Nanobody design against a Hyphomicrobiales cupin

The target is a cupin type-2 domain-containing protein from Hyphomicrobiales.

Target sequence, possibly one domain of the protein: MRNAQLMALDDMTVHSPGVVLQHVEKIGHSGTPCPVELIEFRLDPFAVSTPHSHSSCEIWRITSGQGRVITDDGELAIKAGDLVFLQPHRTHYLENRGSEVLSALSIAWEGAR

Starting nanobody, numbered straight along the chain rather than by an antibody scheme: QVQLQESGGGSVQAGGSLKLSCAASGRSFSEYSVGWFRQAPGQDREFVATIYDDGDTYYADSVKGRFTISRDNAKNTGYLQMNSLKPEDTAVYYCAAAIVDTDSGYEPKYYWGQGTQVTVSS

Predicted starting complex, target first:
Amino acid sequence: MRNAQLMALDDMTVHSPGVVLQHVEKIGHSGTPCPVELIEFRLDPFAVSTPHSHSSCEIWRITSGQGRVITDDGELAIKAGDLVFLQPHRTHYLENRGSEVLSALSIAWEGAR
Amino acid sequence: QVQLQESGGGSVQAGGSLKLSCAASGRSFSEYSVGWFRQAPGQDREFVATIYDDGDTYYADSVKGRFTISRDNAKNTGYLQMNSLKPEDTAVYYCAAAIVDTDSGYEPKYYWGQGTQVTVSS
Repeated sequence: MRNAQLMALDDMTVHSPGVVLQHVEKIGHSGTPCPVELIEFRLDPFAVSTPHSHSSCEIWRITSGQGRVITDDGELAIKAGDLVFLQPHRTHYLENRGSEVLSALSIAWEGAR
Repeated sequence: QVQLQESGGGSVQAGGSLKLSCAASGRSFSEYSVGWFRQAPGQDREFVATIYDDGDTYYADSVKGRFTISRDNAKNTGYLQMNSLKPEDTAVYYCAAAIVDTDSGYEPKYYWGQGTQVTVSS
């Protein structure tokens, strides 16, 4: 058995006009399931993600493009290379404010009780 | 609902200029982000420019320095000034508007005009 394994991306899912998601296949270690959810997402130019909130803590690593995260208490400019932390139970959404695809890897997990 | 109507298309020789307009009716235009897209025969629809409700603007690399997007919220109208036109700019140009109501968690709403033809001859 190999210690290192490549993880697969699921098929692309169109979430909304101009917004595509790909979930990462979960892989357990030593019979323990991985508690982290990974999602790659892409927004076309002009696209806006659906506003939502969730119980998970979430980090986005922005891999290409630029945009703006709009939250219930403000706005944050973002660009490739940025890390963005999103509080659980707070509403947020994303605008692609550029001429190229905005892409990111989302890492989400349940916070400590 | 919002309805969008483009105008200002037509034929022009290379090096010429055209100004496209996108008139909105229904809801106040100040709440919307406005985009221009274009589609040449046999091609996918291509992003051209956007102007957001805060006035920020963004352009495709192929049109930077030649095209200028603007808006007049009092007239509920967006504009695309196209200068130094090239035959490659020949396409049907579409106006688009987008809105998100974050107070209720509504899905983003997108509205499109019917398009206006721009033809640039060499």

Every structure and outcome here is a model's prediction about the interface, and none comes from an experiment.

1. The first candidate gives the binder lysine in place of Glu31, phenylalanine in place of Tyr52 and tryptophan in place of Tyr106. It ranks about the same as the start, which remains the current lead. In CDR2, Phe52 still packs against target Glu95 and Arg97, but has no hydroxyl to hydrogen bond with the target's Asn96 backbone. In CDR3, Trp106 covers target Pro51, Asp72, Thr91 and Tyr93, where tyrosine only grazed Pro51. Position 31 makes no lasting contact either way. Binder Glu107 also loses its hydrogen bond to target Thr50, so gains and losses may cancel.

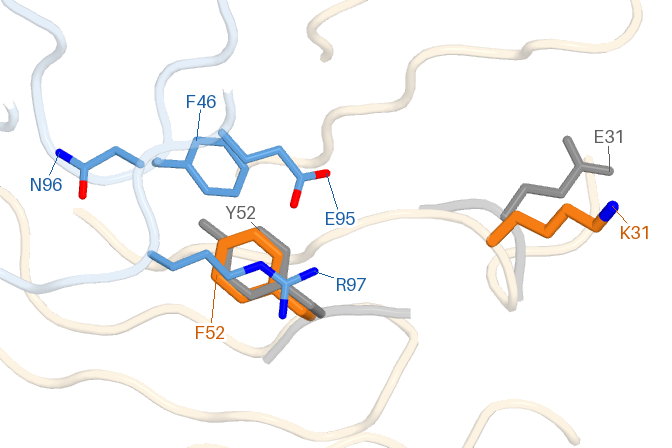
Phenylalanine in place of Tyr52 and lysine in place of Glu31, with target Glu95, Asn96 and Arg97; old side chains are gray, new ones orange and target residues blue. Throughout, dashed lines are the polar contacts of just the one model drawn; the text goes by what most predictions agree on, which may be fewer bonds.

2. Phenylalanine in place of Tyr52, glutamate in place of Asp56 and arginine in place of Ala98 make a candidate that ranks better, and all three swaps carry into the new lead. In CDR3, Ala98 only packed on target Phe46. Arginine keeps that contact, reaches target Val48, hydrogen bonds to the Phe46 backbone and forms a salt bridge with target Glu95. Glu56 preserves the salt bridges to target Arg68 and Arg97, while Phe52 again gives up its hydrogen bond. Arg98 is the likeliest source of the gain, though it is not tested alone.

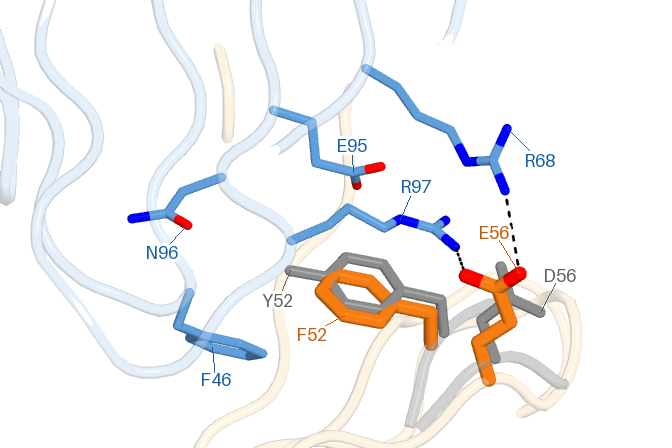
Phenylalanine in place of Tyr52 and glutamate in place of Asp56, with target Arg68, Glu95, Asn96 and Arg97.

3. With phenylalanine in place of Tyr59, aspartate in place of Glu107 and isoleucine in place of Tyr110, the candidate ranks worse than the current lead. Ile110 still touches target Phe46 but loses the tyrosine's packing on target Pro17 and its hydrogen bond to the target's Val48 backbone. The shorter Asp107 falls away from target Thr50, and binder Val100 and Pro108 shed contacts too. Position 59 only brushes target Ser99 in either form, so a general loosening of CDR3 seems the more probable cause.

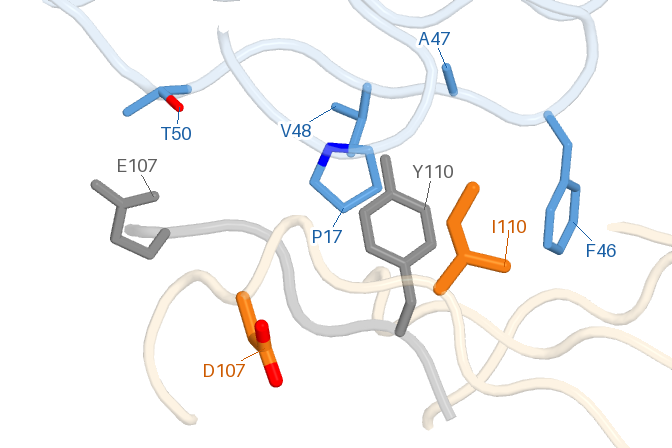
Isoleucine in place of Tyr110 and aspartate in place of Glu107, with target Pro17, Phe46, Val48 and Thr50.

4. Next come tyrosine in place of Asp54 and phenylalanine in place of Ala97. This ranks far worse, and the model cannot place the binder reliably, so only the old contacts offer clues. Asp54 in CDR2 formed a salt bridge with target Arg97, which a neutral ring cannot replace. Ala97 had little contact with target Phe46, but a bulky residue there could disturb the base of CDR3.

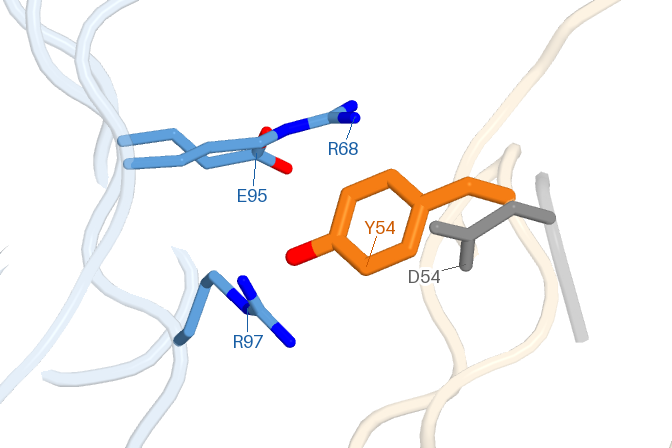
Tyrosine in place of Asp54, with target Arg68, Glu95 and Arg97.

5. Tyrosine in place of Arg98, paired with histidine in place of Tyr110, ranks far worse and yields no dependable pose. In the current lead, these CDR3 residues both pack on target Phe46 and hydrogen bond to the backbone of its loop. Tyrosine cannot supply arginine's charge to target Glu95, and histidine is shorter than the tyrosine it replaces. Their separate effects are unknown.

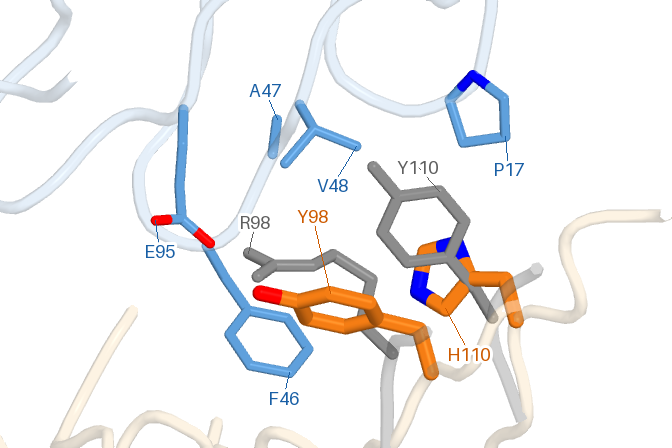
Tyrosine in place of Arg98 and histidine in place of Tyr110, laid onto the earlier design's pose, with target Pro17, Phe46, Val48 and Glu95.

6. This candidate has methionine in place of Val34, valine in place of Phe52 and methionine in place of Pro108. It ranks far worse, with no trustworthy placement. Valine offers much less surface than the ring that lay against target Glu95 and Arg97. Pro108 packed on target Val48 and Thr50, whereas Val34 in CDR1 hardly met the target. Losing the ring is one plausible cause, but either methionine could contribute.

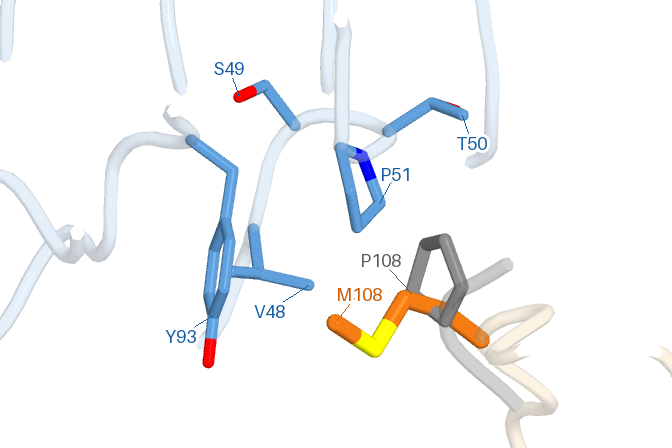
Methionine in place of Pro108, with target Val48, Thr50, Pro51 and Tyr93.

7. The swaps here are tyrosine in place of Gly35, serine in place of Tyr106 and phenylalanine in place of Tyr110. The ranking is far worse, and the binder's position is uncertain. Gly35 sits at the edge of contact with target Phe46, so a large ring might crowd the space that residue occupies. Phe110 lacks the hydroxyl that can bond to the target's Val48 backbone, while Tyr106 had little contact to lose.

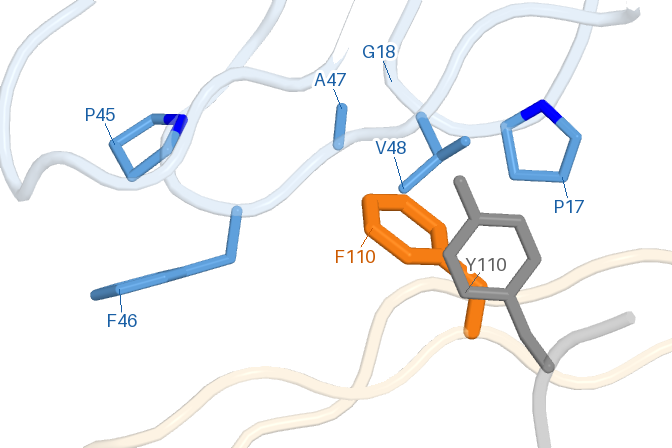
Phenylalanine in place of Tyr110, with target Pro17, Phe46 and Val48.

8. With threonine in place of Ser33 and proline in place of Asp53, the candidate ranks better and becomes the current lead, keeping both swaps. Threonine's extra methyl group turns a glancing CDR1 contact with target Phe46 into real packing, although binder Thr50 eases off that ring. Asp53 only skimmed target Arg97, and proline makes no stable contact, so it may act by stiffening CDR2. Binder Tyr59 also gains a backbone hydrogen bond to target Ser99. The credit belongs to the pair.

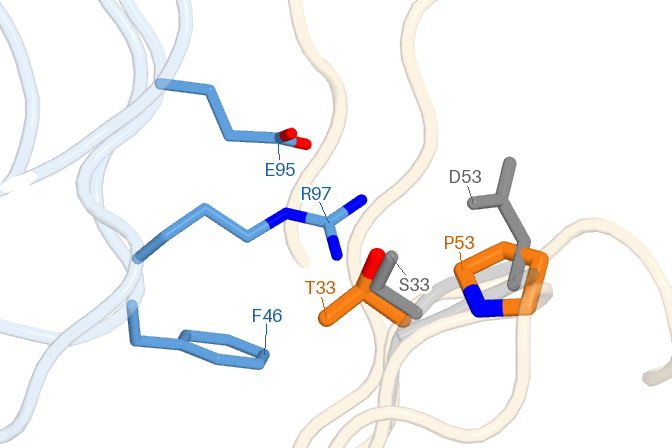
Threonine in place of Ser33 and proline in place of Asp53, with target Phe46, Glu95 and Arg97.

9. Isoleucine in place of Val34 and tryptophan in place of Tyr106 leave the ranking about level, so neither is kept. Ile34 is as marginal to target Phe46 as valine was. Trp106 spreads over target Pro51, Thr71, Asp72, Thr91 and Tyr93, while binder Pro108 loses its packing on target Thr50. As in candidate 1, covering this extra patch brings no net gain.

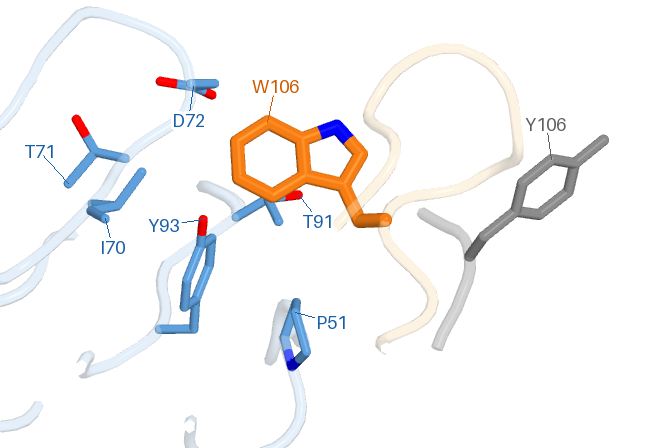
Tryptophan in place of Tyr106, with target Pro51, Thr71, Asp72, Thr91 and Tyr93.

10. The next candidate combines glycine in place of Asp54, glycine in place of Ala96 and glutamate in place of Arg98. It ranks far worse, and no convincing pose emerges. The glycines remove the acid that paired with target Arg68 and Arg97 and the methyl group that touched target Phe46. In the lead's pose, Glu98 would put a negative charge beside target Glu95. Repulsion is a reasonable suspect, though all three swaps remove something.

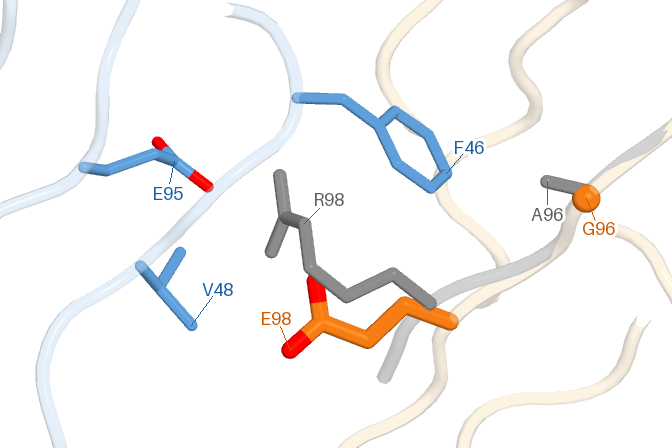
Glutamate in place of Arg98 and glycine in place of Ala96, laid onto the earlier design's pose, with target Phe46, Val48 and Glu95.

11. Aspartate in place of Phe52, aspartate in place of Glu56 and leucine in place of Tyr110 together rank far worse, without a reliable pose. Asp52 trades a packing ring for a small acid near target Glu95, and Leu110 cannot reproduce the tyrosine's hydrogen bond. Asp56 is the least suspicious, since it made the same salt bridges in the starting design.

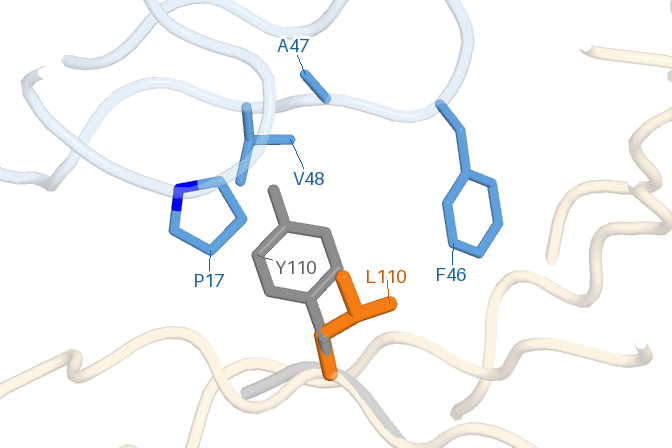
Leucine in place of Tyr110, laid onto the earlier design's pose, with target Pro17, Phe46 and Val48.

12. Here the binder takes lysine in place of Glu31, tryptophan in place of Tyr106 and valine in place of Tyr110. It ranks about even with the current lead, which stays. Val110 loses target Pro17 and the Val48 backbone bond, and scarcely reaches Phe46. Trp106 covers the same patch as in candidate 9, and Lys31 has no regular partner. The tryptophan may compensate, but either way Tyr110 is not indispensable, which cautions against blaming it alone for earlier drops.

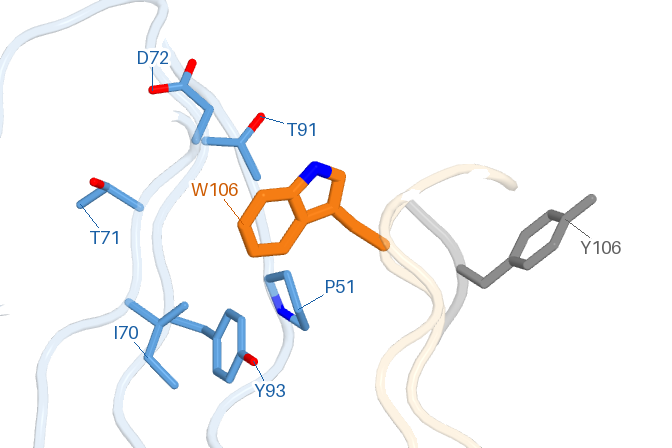
Tryptophan in place of Tyr106, with target Pro51, Thr71, Asp72, Thr91 and Tyr93.

13. Arginine in place of Glu31, aspartate in place of Glu56 and lysine in place of Glu107 make no real difference to the ranking and are not carried forward. Asp56 retains the salt bridges with target Arg68 and Arg97, suggesting that charge matters more than length here. Position 31 still has no steady contact, and Glu107 was only just touching target Thr50 in this lead, which may explain why both charge reversals are tolerated.

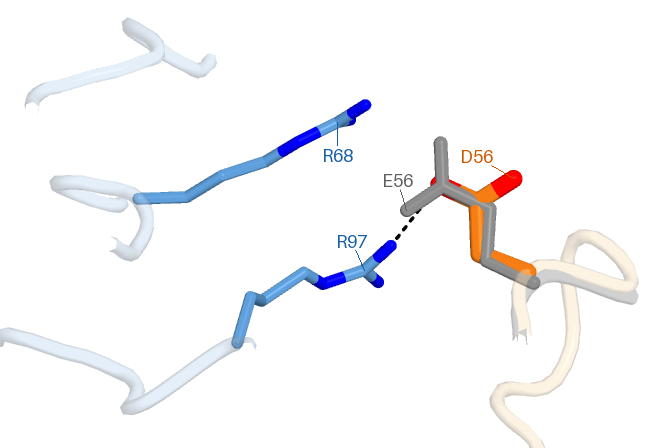
Aspartate in place of Glu56, with target Arg68 and Arg97.

14. This candidate carries leucine in place of Phe52, arginine in place of Tyr58 and aspartate in place of Glu107. It ranks far worse, and the model settles on no clear pose. Both of the CDR2 rings being replaced packed against target Arg97, with Tyr58 also covering target Gly98. Leucine lacks their flat face, and Arg58 would bring positive charge next to that target arginine. These seem likelier causes than the peripheral swap at 107.

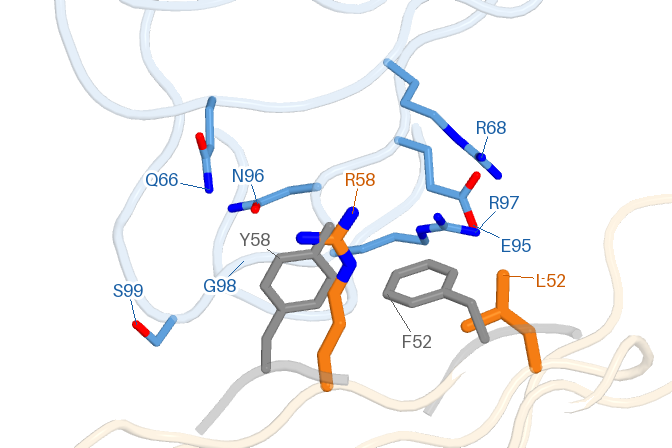
Arginine in place of Tyr58 and leucine in place of Phe52, with target Glu95, Arg97 and Gly98.

15. With lysine in place of Gly35, leucine in place of Phe52 and isoleucine in place of Ala96, the ranking is far worse and the placement unreliable. Gly35 and Ala96 are small residues bordering target Phe46, so enlarging both could fill its pocket, and lysine would add a charge to a nonpolar site. The ring at 52 is missing too, so crowding cannot be singled out.

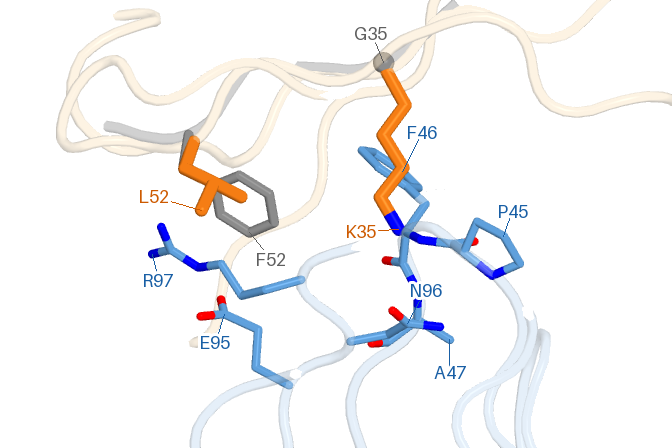
Lysine in place of Gly35 and leucine in place of Phe52, laid onto the earlier design's pose, with target Phe46, Glu95 and Arg97.

16. Phenylalanine in place of Gly35, glycine in place of Tyr58 and isoleucine in place of Tyr106 give a candidate that ranks far worse. The pose shifts: target Phe46 leaves binder Thr33 and Phe37 and lies against binder Phe47, Thr50 and Phe52 instead. Phe35 only grazes it, consistent with the added bulk displacing the target ring. Gly58 loses the packing on target Arg97 and Gly98, which could also let the binder slide, and Ile106 makes only faint contacts.

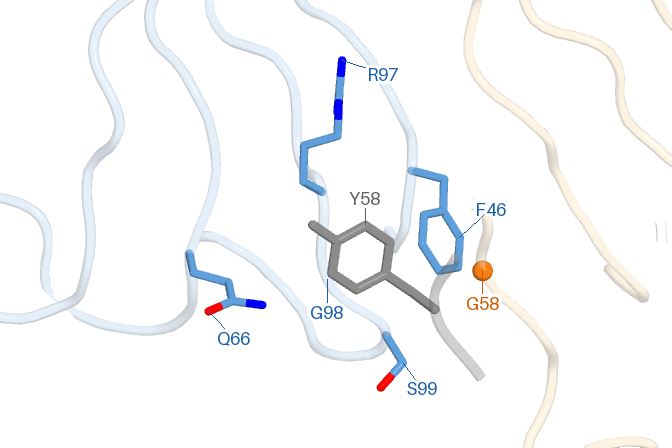
Glycine in place of Tyr58, with target Phe46, Arg97 and Gly98.

17. Lysine in place of Thr102 and isoleucine in place of Pro108 rank about the same as the current lead, and neither is adopted. Position 102 has no consistent contact before or after. Ile108 holds on to target Val48 and Pro51 but not Thr50, and binder Tyr110 loses its hydrogen bond to the Val48 backbone. Apparently this edge of the interface can absorb small losses and does not strictly need proline.

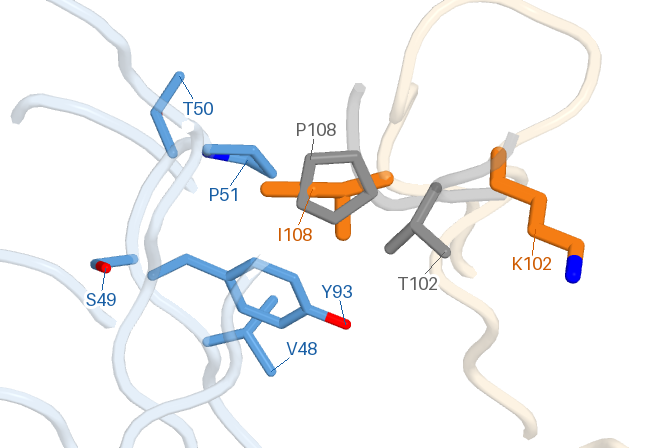
Isoleucine in place of Pro108 and lysine in place of Thr102, with target Val48, Thr50 and Pro51.

18. The candidate with glycine in place of Thr50 and lysine in place of Glu56 ranks worse. Lys56 cannot form the salt bridges to target Arg68 and Arg97, and neighboring binder Asp54 loses its bridge to Arg68 as well. Binder Thr50 had only slight contact with target Phe46, so the charge reversal beside two arginines is the more natural explanation, although glycine could also loosen CDR2.

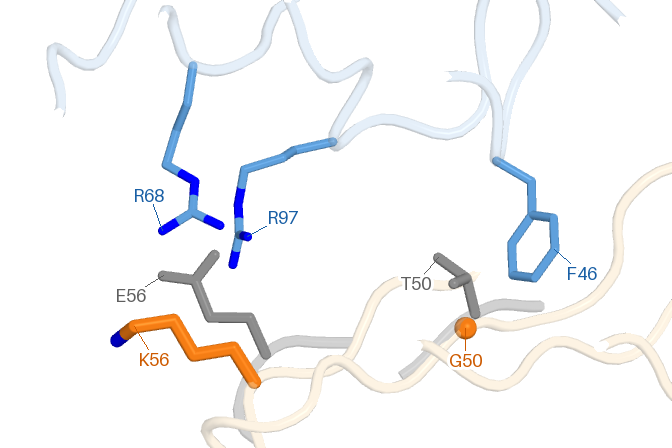
Lysine in place of Glu56 and glycine in place of Thr50, with target Phe46, Arg68 and Arg97.

The best design overall is candidate 8, which ranks better than the start and has a moderately confident predicted interface. It carries Phe52, Glu56 and Arg98 from candidate 2, plus Thr33 and Pro53.

Final sequence: QVQLQESGGGSVQAGGSLKLSCAASGRSFSEYTVGWFRQAPGQDREFVATIFPDGETYYADSVKGRFTISRDNAKNTGYLQMNSLKPEDTAVYYCAARIVDTDSGYEPKYYWGQGTQVTVSS

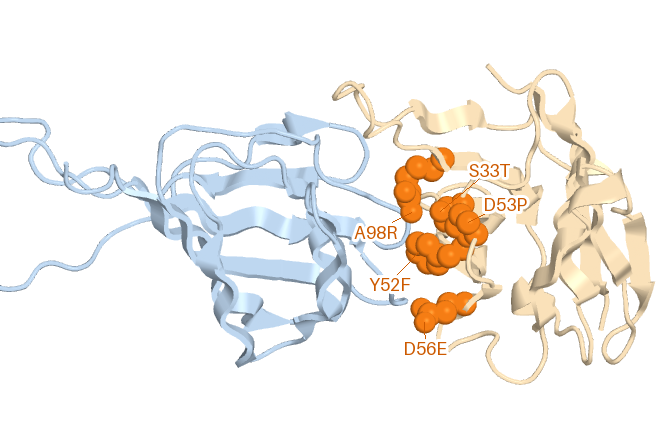
The whole final complex, with the target pale blue, the binder pale orange and the side chains that differ from the start as orange spheres.

The predictions favor a binder that makes a snug pocket for target Phe46, lined here by binder Thr33, Phe37, Ala96, Arg98 and Tyr110. Keep binder positions 35, 96 and 97 small, since every candidate that enlarges one ranks far worse, though always alongside other swaps. At 98, the favored arginine both hydrogen bonds to the target backbone and pairs with target Glu95.

Around target Arg68 and Arg97, the predictions favor acids at binder positions 54 and 56, with either aspartate or glutamate at 56, and aromatic rings at 52 and 58. Avoid positive charge at 56 or 58, an acid at 98, and non-aromatic residues at 52.

Binder Val100, Pro108 and Tyr110 add packing along the target's Val48 to Pro51 loop, and this side looks more forgiving, with isoleucine at 108 and valine at 110 each tolerated in one combination. Changing the charge at binder positions 31 or 102, or extending the contact with tryptophan at 106, brings no predicted advantage in the combinations tried.